Nanobody design against Aerococcus phosphoglycerate mutase

The target was the 2,3-bisphosphoglycerate-dependent phosphoglycerate mutase of Aerococcus, a glycolytic enzyme. Its binding site combined helices, loops and a short stretch of strand, with hydrophobic side chains set among many acidic ones.

Target sequence: MLILLRHGQSSSNLNNLFTGWYDAKLTQEGKDQAYAAGRRLKAAGIHLDTVHTSLLSRAIQTTNIVLEAMDQLYLPLEKSWRLNGRHYGALEGMNKDLARKKFGPDQVHAWRRSYDVRPPEATDNELSDRYPFLDSTSLPQSESLKDTQARLLPYLEDRVIPQIKQGENVLIVSHGNLLRALTLVIEDLDPSQASQIEIANALPIVYHFDQELQIKSKEILNG

Starting binder, a 122-residue nanobody: EVQLVESGGGVVQPGGSLRLSCAASGFTFDIRRMYWYRQAAGIERELIASILYGGLAIYVDSVKGRFTISRDNSENTMYLQMNSLRAEDTGLYYCARKSRSVTSTIDAKDYWGQGTLVTVSS

In silico complex, binder last:
């Protein structure tokens, strides 16, 4: 079983900002959403075996709240930069409505929803102490969805897929764009379909697999 | 235009080996899960193996330990090494690219090659 969960509402979501690798925190509503998501998972009879999240606080906070609501806070939590949200480059921190006025709604739509279109590169992007293990070639200044997927795929294949193949119940708590890129891979979708994939805050998506790792079912736990 | 072209089929004795190839074009190969299917006469196509974009292989029980699926993303090519062949391995072998959307309105389409014939006979 694979469970995908986007983090709860963050301060950047509330203020309609591009977030990316900016370390926005959960709002109180975001924390309540995360707790409700954990309660839905528990009520569905799901018992987790392994848990993965990003290095960004909103995803880590969501994960810890979900695990507490499920009475599974004891589980080891694997954190990886490869599960970070898409890097929005120079757009990070910009209001989305202002961006539409400045660059046009079609350009902003392309940056947000296209597979291979990169936002403008960041000029003053100082990364925090959380990435000392990345060399300069791995450190993004801007990402398309394709770039995000490219750094996701090795983690998915090396860490996540083997756990699913062993019959483990795996939770991934991550970000809207990252989970869109992951959905393209898991469901074998064409990259041109990326704009049609919507990922809501704190809404669990549950995949069941057969012995050949074919999807048997997908369900959304909304209540 | 999506194209899948199989090759390497032939006649072989029981216990022998063959290597099949699937040349792919018209799509982004290195991010797609790829599949080998086979079809014996009078039977539906059956999945035999698949390979993830980074090379992780998944086999059905009947071919485990005898068949090895692999890929070369730089050449847009998938392979099937078939060892210890048996009479029941006789059939038409297809490579495939499958879409598996379970979400209602996303258009899902499967793509198949023409197939390459493998005959295992004494």
């Amino acid at each position: 079983m694979l469970i995908l969960l986007r983090h709860g509402q963050s301060s950047s979501n509330l203020n309609n900002l591009f977030t990316g690798w900016y370390d926005a925190k959960l709002t109180q509503e975001g924390k309540d959403q995360a707790y409700a998501a954990g309660r839905r998972l528990k009520a569905a009879g799901i018992h987790l075996d392994t848990v993965h999240t990003s290095l960004l606080s909103r995803a880590i906070q969501t994960t810890n709240i979900v695990l507490e609501a499920m009475d599974q806070l004891y589980l080891p939590l694997e954190k990886s930069w490869r599960l970070n949200g898409r890097h929005y480059g120079a757009l990070e921190g910009m209001n989305k409505d202002l961006a539409r006025k400045k660059f046009g709604p079609d350009q902003v739509h392309a940056w947000r929803r296209s597979y291979d279109v990169r936002p403008p590169e960041a000029t003053d992007n100082e990364l925090s102490d959380r990435y000392p293990f990345l060399d300069s070639t791995s450190l993004p200044q801007s990402e398309s969805l394709k770039d995000t997927q490219a750094r996701l795929l090795p983690y998915l294949e090396d860490r996540v897929i083997p756990q699913i193949k062993q019959g483990e119940n795996v939770l991934i708590v991550s970000h809207g764009n990252l989970l869109r890129a992951l959905t393209l891979v898991i469901e074998d979708l064409d990259p041109s379909q990326a704009s049609q994939i919507e990922i809501a805050n704190a809404l669990p998506i549950v995949y069941h697999f057969d012995q050949e790792l074919q999807i048997k079912s997908k369900e959304i736990l909304n209540g | 235009e999506v194209q899948l072209v199989e090759s390497g089929g032939g006649v072989v004795q029981p216990g022998g080996s063959l290597r099949l190839s699937c040349a792919a074009s018209g799509f982004t190969f290195d991010i797609r899960r790829m599949y080998w299917y086979r079809q014996a006469a009078g039977i539906e196509r059956e999945l035999i193996a698949s390979i993830l974009y980074g090379g992780l292989a998944i086999y059905v029980d009947s071919v485990k330990g005898r068949f090895t699926i692999s890929r070369d993303n730089s050449e847009n090519t998938m392979y099937l090494q078939m060892n210890s062949l048996r009479a029941e391995d006789t059939g038409l072998y297809y490579c495939a690219r499958k879409s598996r959307s379970v979400t209602s309105t996303i258009d899902a389409k499967d793509y198949w090659g023409q197939g390459t014939l493998v005959t295992v006979s004494s």

Residues are numbered sequentially along each chain. In the starting model, the binder's CDR2 loop lay against the target helix bearing Glu157 and Ile161, CDR1 reached the target loops around Asp188 and Gln214, and CDR3 ran past target Glu187 and Leu189. Each mutant was made from the baseline, the best design at that point, and compared with it. All structures and binding effects here were computed and would need confirming by experiment.

1. S101P in the binder was expected to leave affinity for the target about intact. Ser101 in CDR3 had only grazed target Glu187 and Leu189, whereas proline rested against Leu189. Elsewhere, binder Tyr35 and Arg100 lost hydrogen bonds to target Gln214 and Ile215, respectively, which may have offset the new packing. The change was not kept.

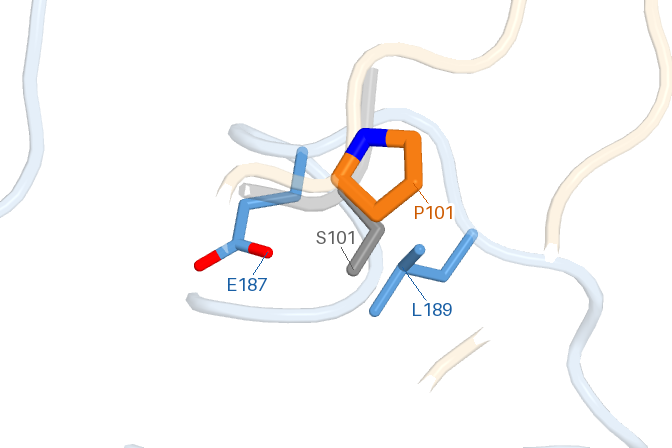
S101P beside target Glu187 and Leu189, with the old side chain gray, the new one orange and target residues blue. Dashes in these pictures mark polar contacts in a single prediction; the text goes by what most predictions agree on, which may be fewer bonds.

2. Engineered into the baseline, Y53N was predicted to loosen binding greatly. Tyr53 in CDR2 had lain against target Leu153, Glu157 and Val185, and the mutant could not be placed reliably on the target. A small polar amide was probably unable to cover this largely hydrophobic patch as the ring had. Tyr53 stayed.

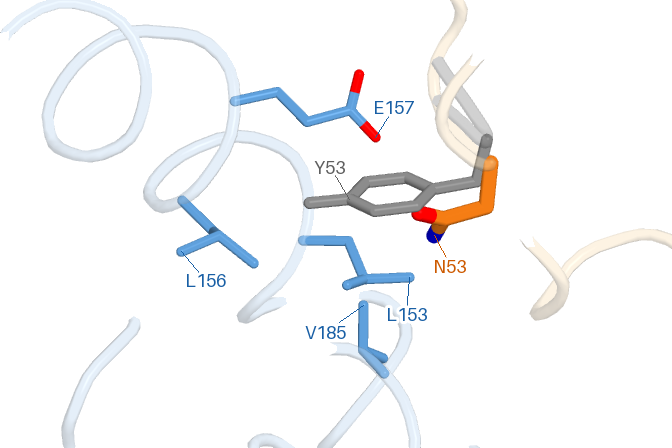
Y53N with target Leu153, Leu156, Glu157 and Val185.

3. R33Q rendered the binder less potent at binding in the prediction. Arg33 in CDR1 had hydrogen-bonded to target Gln214 and the backbone of Glu212 and Leu213, while also leaning on Leu213. Glutamine held no lasting contact, presumably lacking arginine's reach and array of hydrogen-bond donors. A new salt bridge from binder Arg32 to target Asp188 did not make up the difference, and the baseline stood.

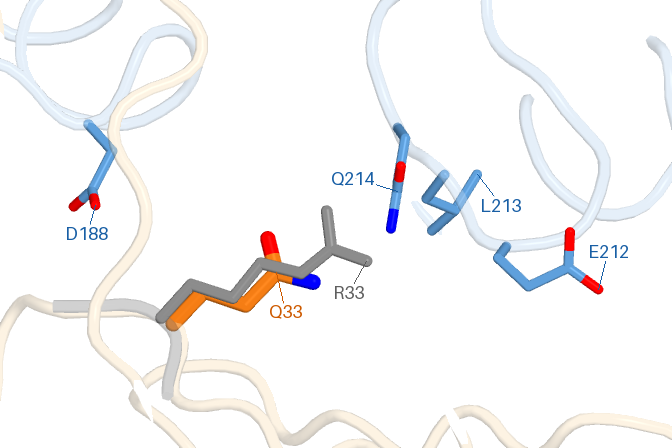
R33Q with target Asp188, Glu212, Leu213 and Gln214.

4. With G54D/I106E, the complex was expected to form far less readily. The backbone of Gly54 in CDR2 had hydrogen-bonded to target Glu157, and Ile106 in CDR3 had touched target Leu189, Gln193 and Gln196. No dependable bound structure emerged for the mutant. Repulsion between the added carboxylates and the acidic site was a plausible cause, although neither change was tested alone. Both were discarded.

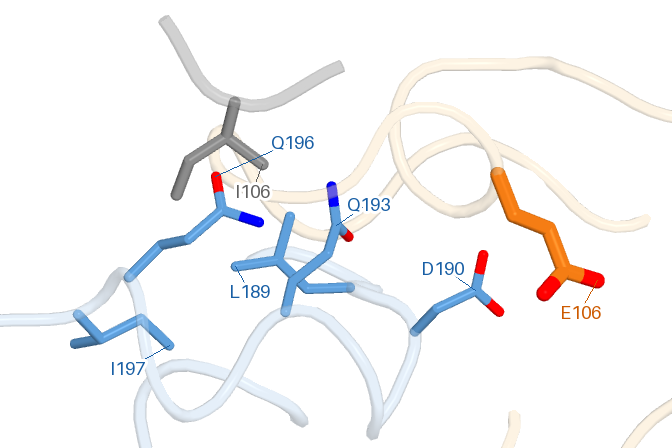
I106E, laid onto the earlier design's pose, with target Leu189, Asp190, Gln193, Gln196 and Ile197.

5. Y35S was expected to lower affinity for the target. Tyr35 in CDR1 had hydrogen-bonded to target Asp188 and Gln214 and packed against the latter. Serine also carries a hydroxyl, but it made no stable contact, probably because it was too short. Binder Ser99 and Arg100 also lost hydrogen bonds to the target backbone, though Arg32 and Arg100 gained some packing. Tyr35 was retained.

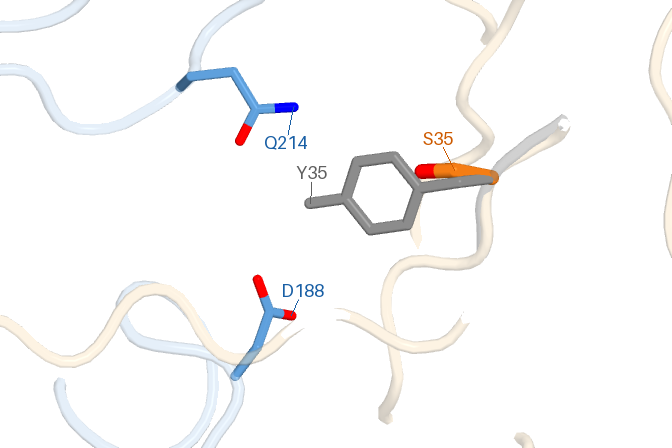
Y35S with target Asp188 and Gln214.

6. Introduced into the baseline, G54R tightened predicted binding. Arg54 kept glycine's backbone hydrogen bond to target Glu157, laid its side chain along target Pro154 and Glu157, and formed a salt bridge with Asp158. Neighbouring binder Tyr53 traded its packing against target Glu157 for hydrogen bonds with Glu157 and Val185. A long, positive side chain appeared to suit this acidic helix face, and the mutant became the baseline.

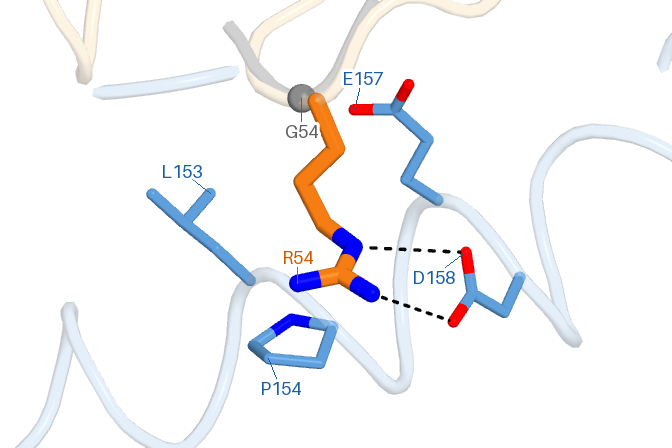
G54R with target Leu153, Pro154, Glu157 and Asp158.

7. L52R was computed to make the binder much less potent at binding. Leu52 in CDR2 had sat against target Glu157 and Ile161, and the mutant had no trustworthy placement. Despite the nearby glutamate, this position probably called for nonpolar packing, where burying a charge would be costly. The change was dropped.

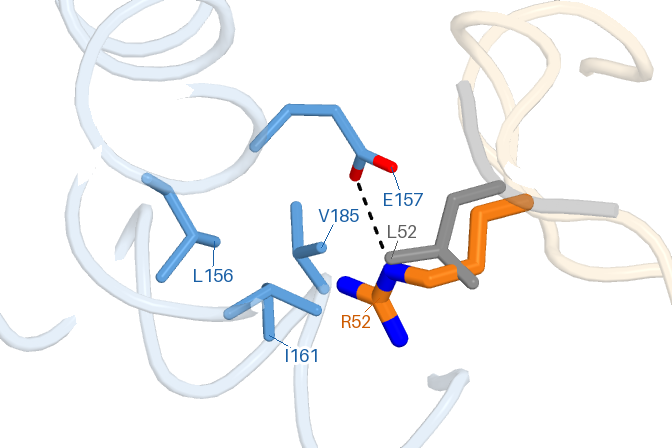
L52R with target Leu156, Glu157, Ile161 and Val185.

8. When the binder carried L52F, its complex was predicted to form more readily. Phenylalanine preserved leucine's contacts with target Glu157 and Ile161 and extended to Leu213, while binder Ile58 gained contact with target Lys165. The larger hydrophobic ring seemed to fill the space between the target's helix and loop more completely. L52F was carried forward alongside G54R.

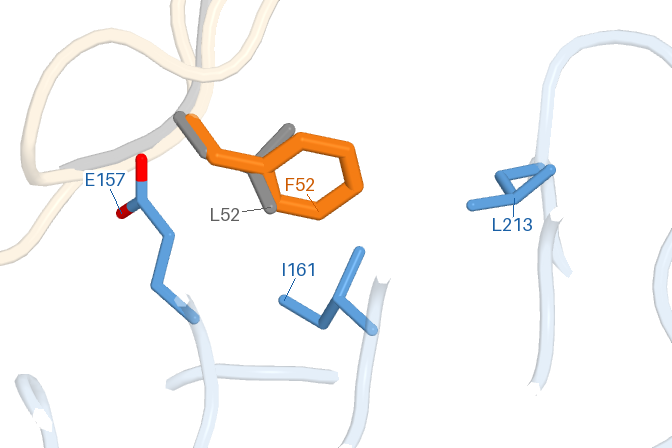
L52F with target Glu157, Ile161 and Leu213.

9. I31T/L56E was expected to reduce affinity. In CDR1, Thr31 touched target Leu153 as isoleucine had. In CDR2, Glu56 gave up leucine's packing against target Ile161 and Pro162 and formed a salt bridge with target Lys165, which also hydrogen-bonded to the backbone of binder Ala57. The lost hydrophobic contact may have outweighed these polar gains, but a cost from Thr31 could not be excluded. Neither change was kept.

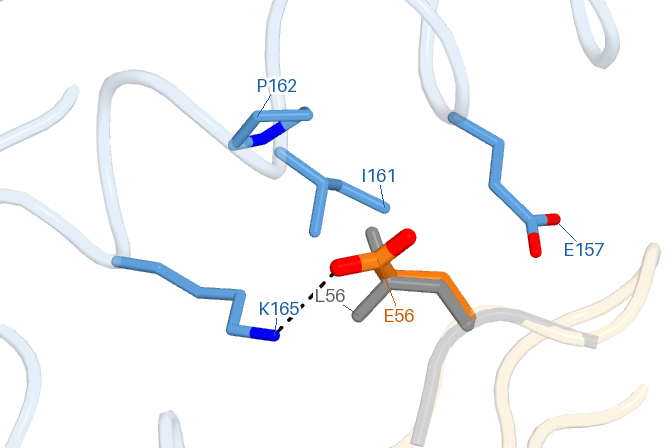
L56E with target Glu157, Ile161, Pro162 and Lys165.

10. Built into the baseline, R54G loosened modelled binding. The return to glycine preserved the backbone hydrogen bond to target Glu157 but removed the packing against Pro154 and Glu157 and the salt bridge to Asp158. No other contacts shifted, which suggested that the arginine side chain itself contributed, even with Phe52 in the binder. Arg54 stayed.

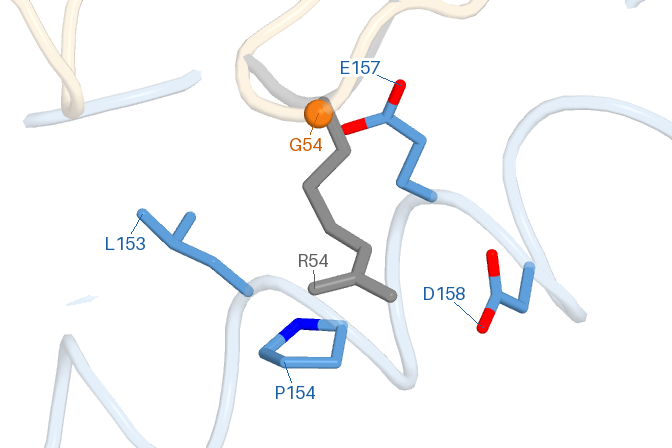
R54G with target Leu153, Pro154, Glu157 and Asp158.

11. I58V was predicted to leave the binder about equally potent at binding. Valine at this CDR2 position still met target Glu212 and Leu213 but no longer reached Lys165, which instead hydrogen-bonded to the backbone of binder Ala57. The smaller branched side chain was apparently sufficient. With no clear gain, the baseline kept Ile58.

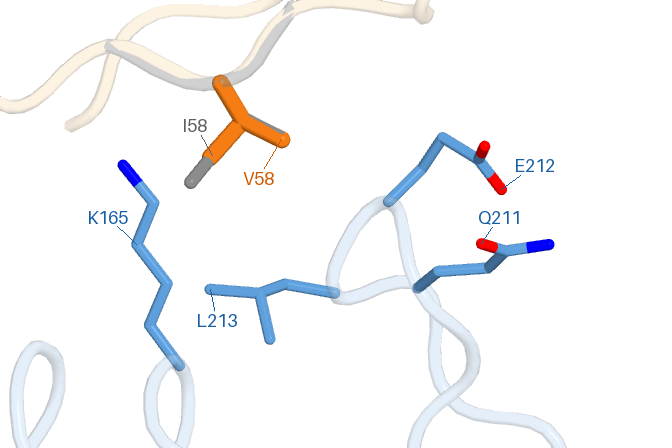
I58V with target Lys165, Gln211, Glu212 and Leu213.

12. With S99N/D110L, the complex was expected to form more readily. The direct contacts of these CDR3 residues did not explain why: position 99 only brushed the target loop around Asp188 before and after, and position 110 had no persistent contact in either form. Nearby, binder Lys98 gained packing against target Asp188 and a hydrogen bond to Gln214, and binder Arg100 moved its backbone hydrogen bond from target Glu187 to Asp188. Binder Val102 and Ile106 left target Lys218 and Leu189, respectively. This suggested a rearranged CDR3, for which neither change could be credited alone. Both entered the baseline.

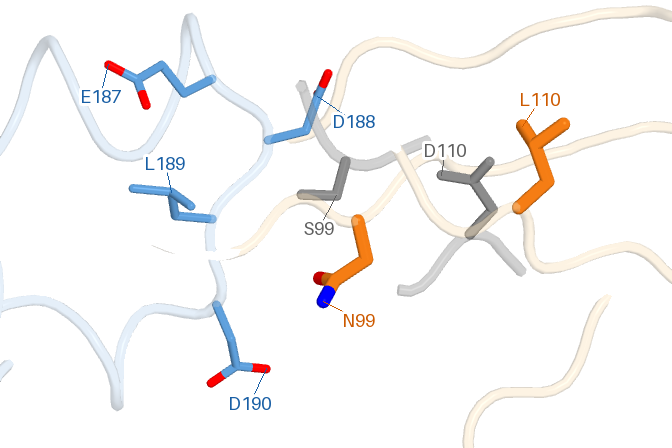
S99N/D110L with target Glu187, Asp188, Leu189 and Asp190.

13. R32L/Y53F in the binder was expected to lower affinity. Arg32 in CDR1 had hydrogen-bonded to the backbone of target Asp188 and Leu189, whereas leucine found no steady partner. Phe53 preserved the ring's packing against target Leu153 and Val185 but, lacking the hydroxyl, lost the hydrogen bond to the Val185 backbone. Either loss could have mattered, and gains elsewhere, including a salt bridge from binder Arg97 to target Asp190, did not compensate. The baseline was unchanged.

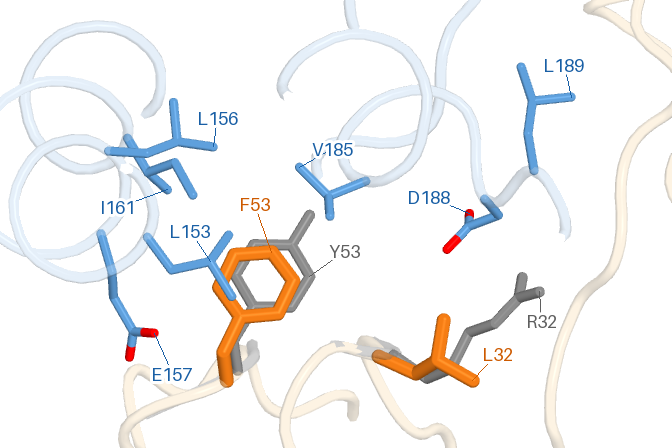
R32L/Y53F with target residues including Leu153, Glu157, Val185, Asp188 and Leu189.

14. Engineered into the baseline, I58V/K98N roughly preserved predicted binding. Val58 again lost contact with target Lys165 as binder Ala57 gained it. Asn98 stayed against target Asp188 and hydrogen-bonded to it, replacing lysine's bond to target Gln214. Binder Arg32 and Arg100 lost hydrogen bonds to the target backbone, while binder Ile31 reached target Pro191. Gains and losses seemed to balance, and the mutant was not adopted.

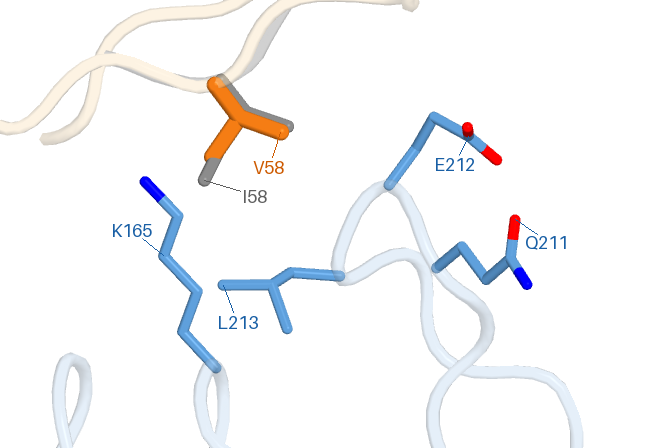
I58V with target Lys165, Gln211, Glu212 and Leu213.

The best design overall was mutant 12, which carried L52F/G54R/S99N/D110L. It was predicted to bind far better than the starting nanobody, and its interface was modelled with confidence.

Final sequence: EVQLVESGGGVVQPGGSLRLSCAASGFTFDIRRMYWYRQAAGIERELIASIFYRGLAIYVDSVKGRFTISRDNSENTMYLQMNSLRAEDTGLYYCARKNRSVTSTIDAKLYWGQGTLVTVSS

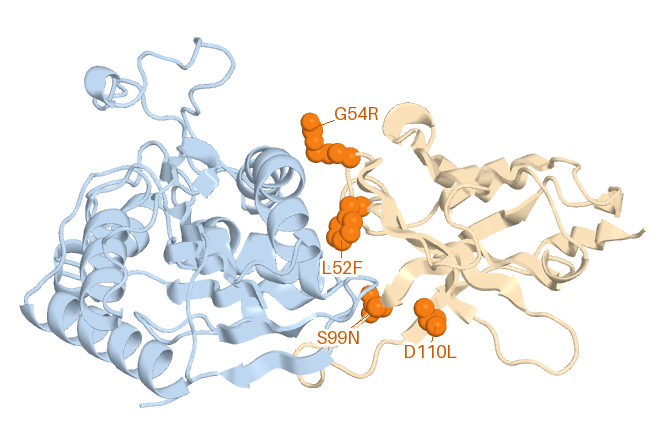
The whole final complex, with the target pale blue, the binder pale orange and the side chains that differ from the start as orange spheres.

Against this target, the predictions favored a CDR2 that combined hydrophobic packing with well-placed positive charge. Binder Phe52 spanned target Ile161 and Leu213, binder Tyr53 covered target Leu153 and Val185, and binder Arg54 paired with target Asp158, while the CDR2 backbone held target Glu157. Binder position 58 accepted isoleucine or valine, and leucine seemed preferable at 56, though that evidence came from a double change. In CDR1, the models favored long hydrogen-bonding side chains that reached the target loops: Arg33, Tyr35 and, less certainly, Arg32. In CDR3 they favored Asn99 and Leu110 as a pair, probably through loop shape.

The predictions argued against shortening binder residues 33, 35 or 53, removing the arginine at 54, or putting one at 52. Both mutants that added acidic residues to the binder also fared worse, although each combined two changes. Positive charge appeared useful on this acidic site where it could reach a carboxylate or backbone oxygen without displacing hydrophobic packing.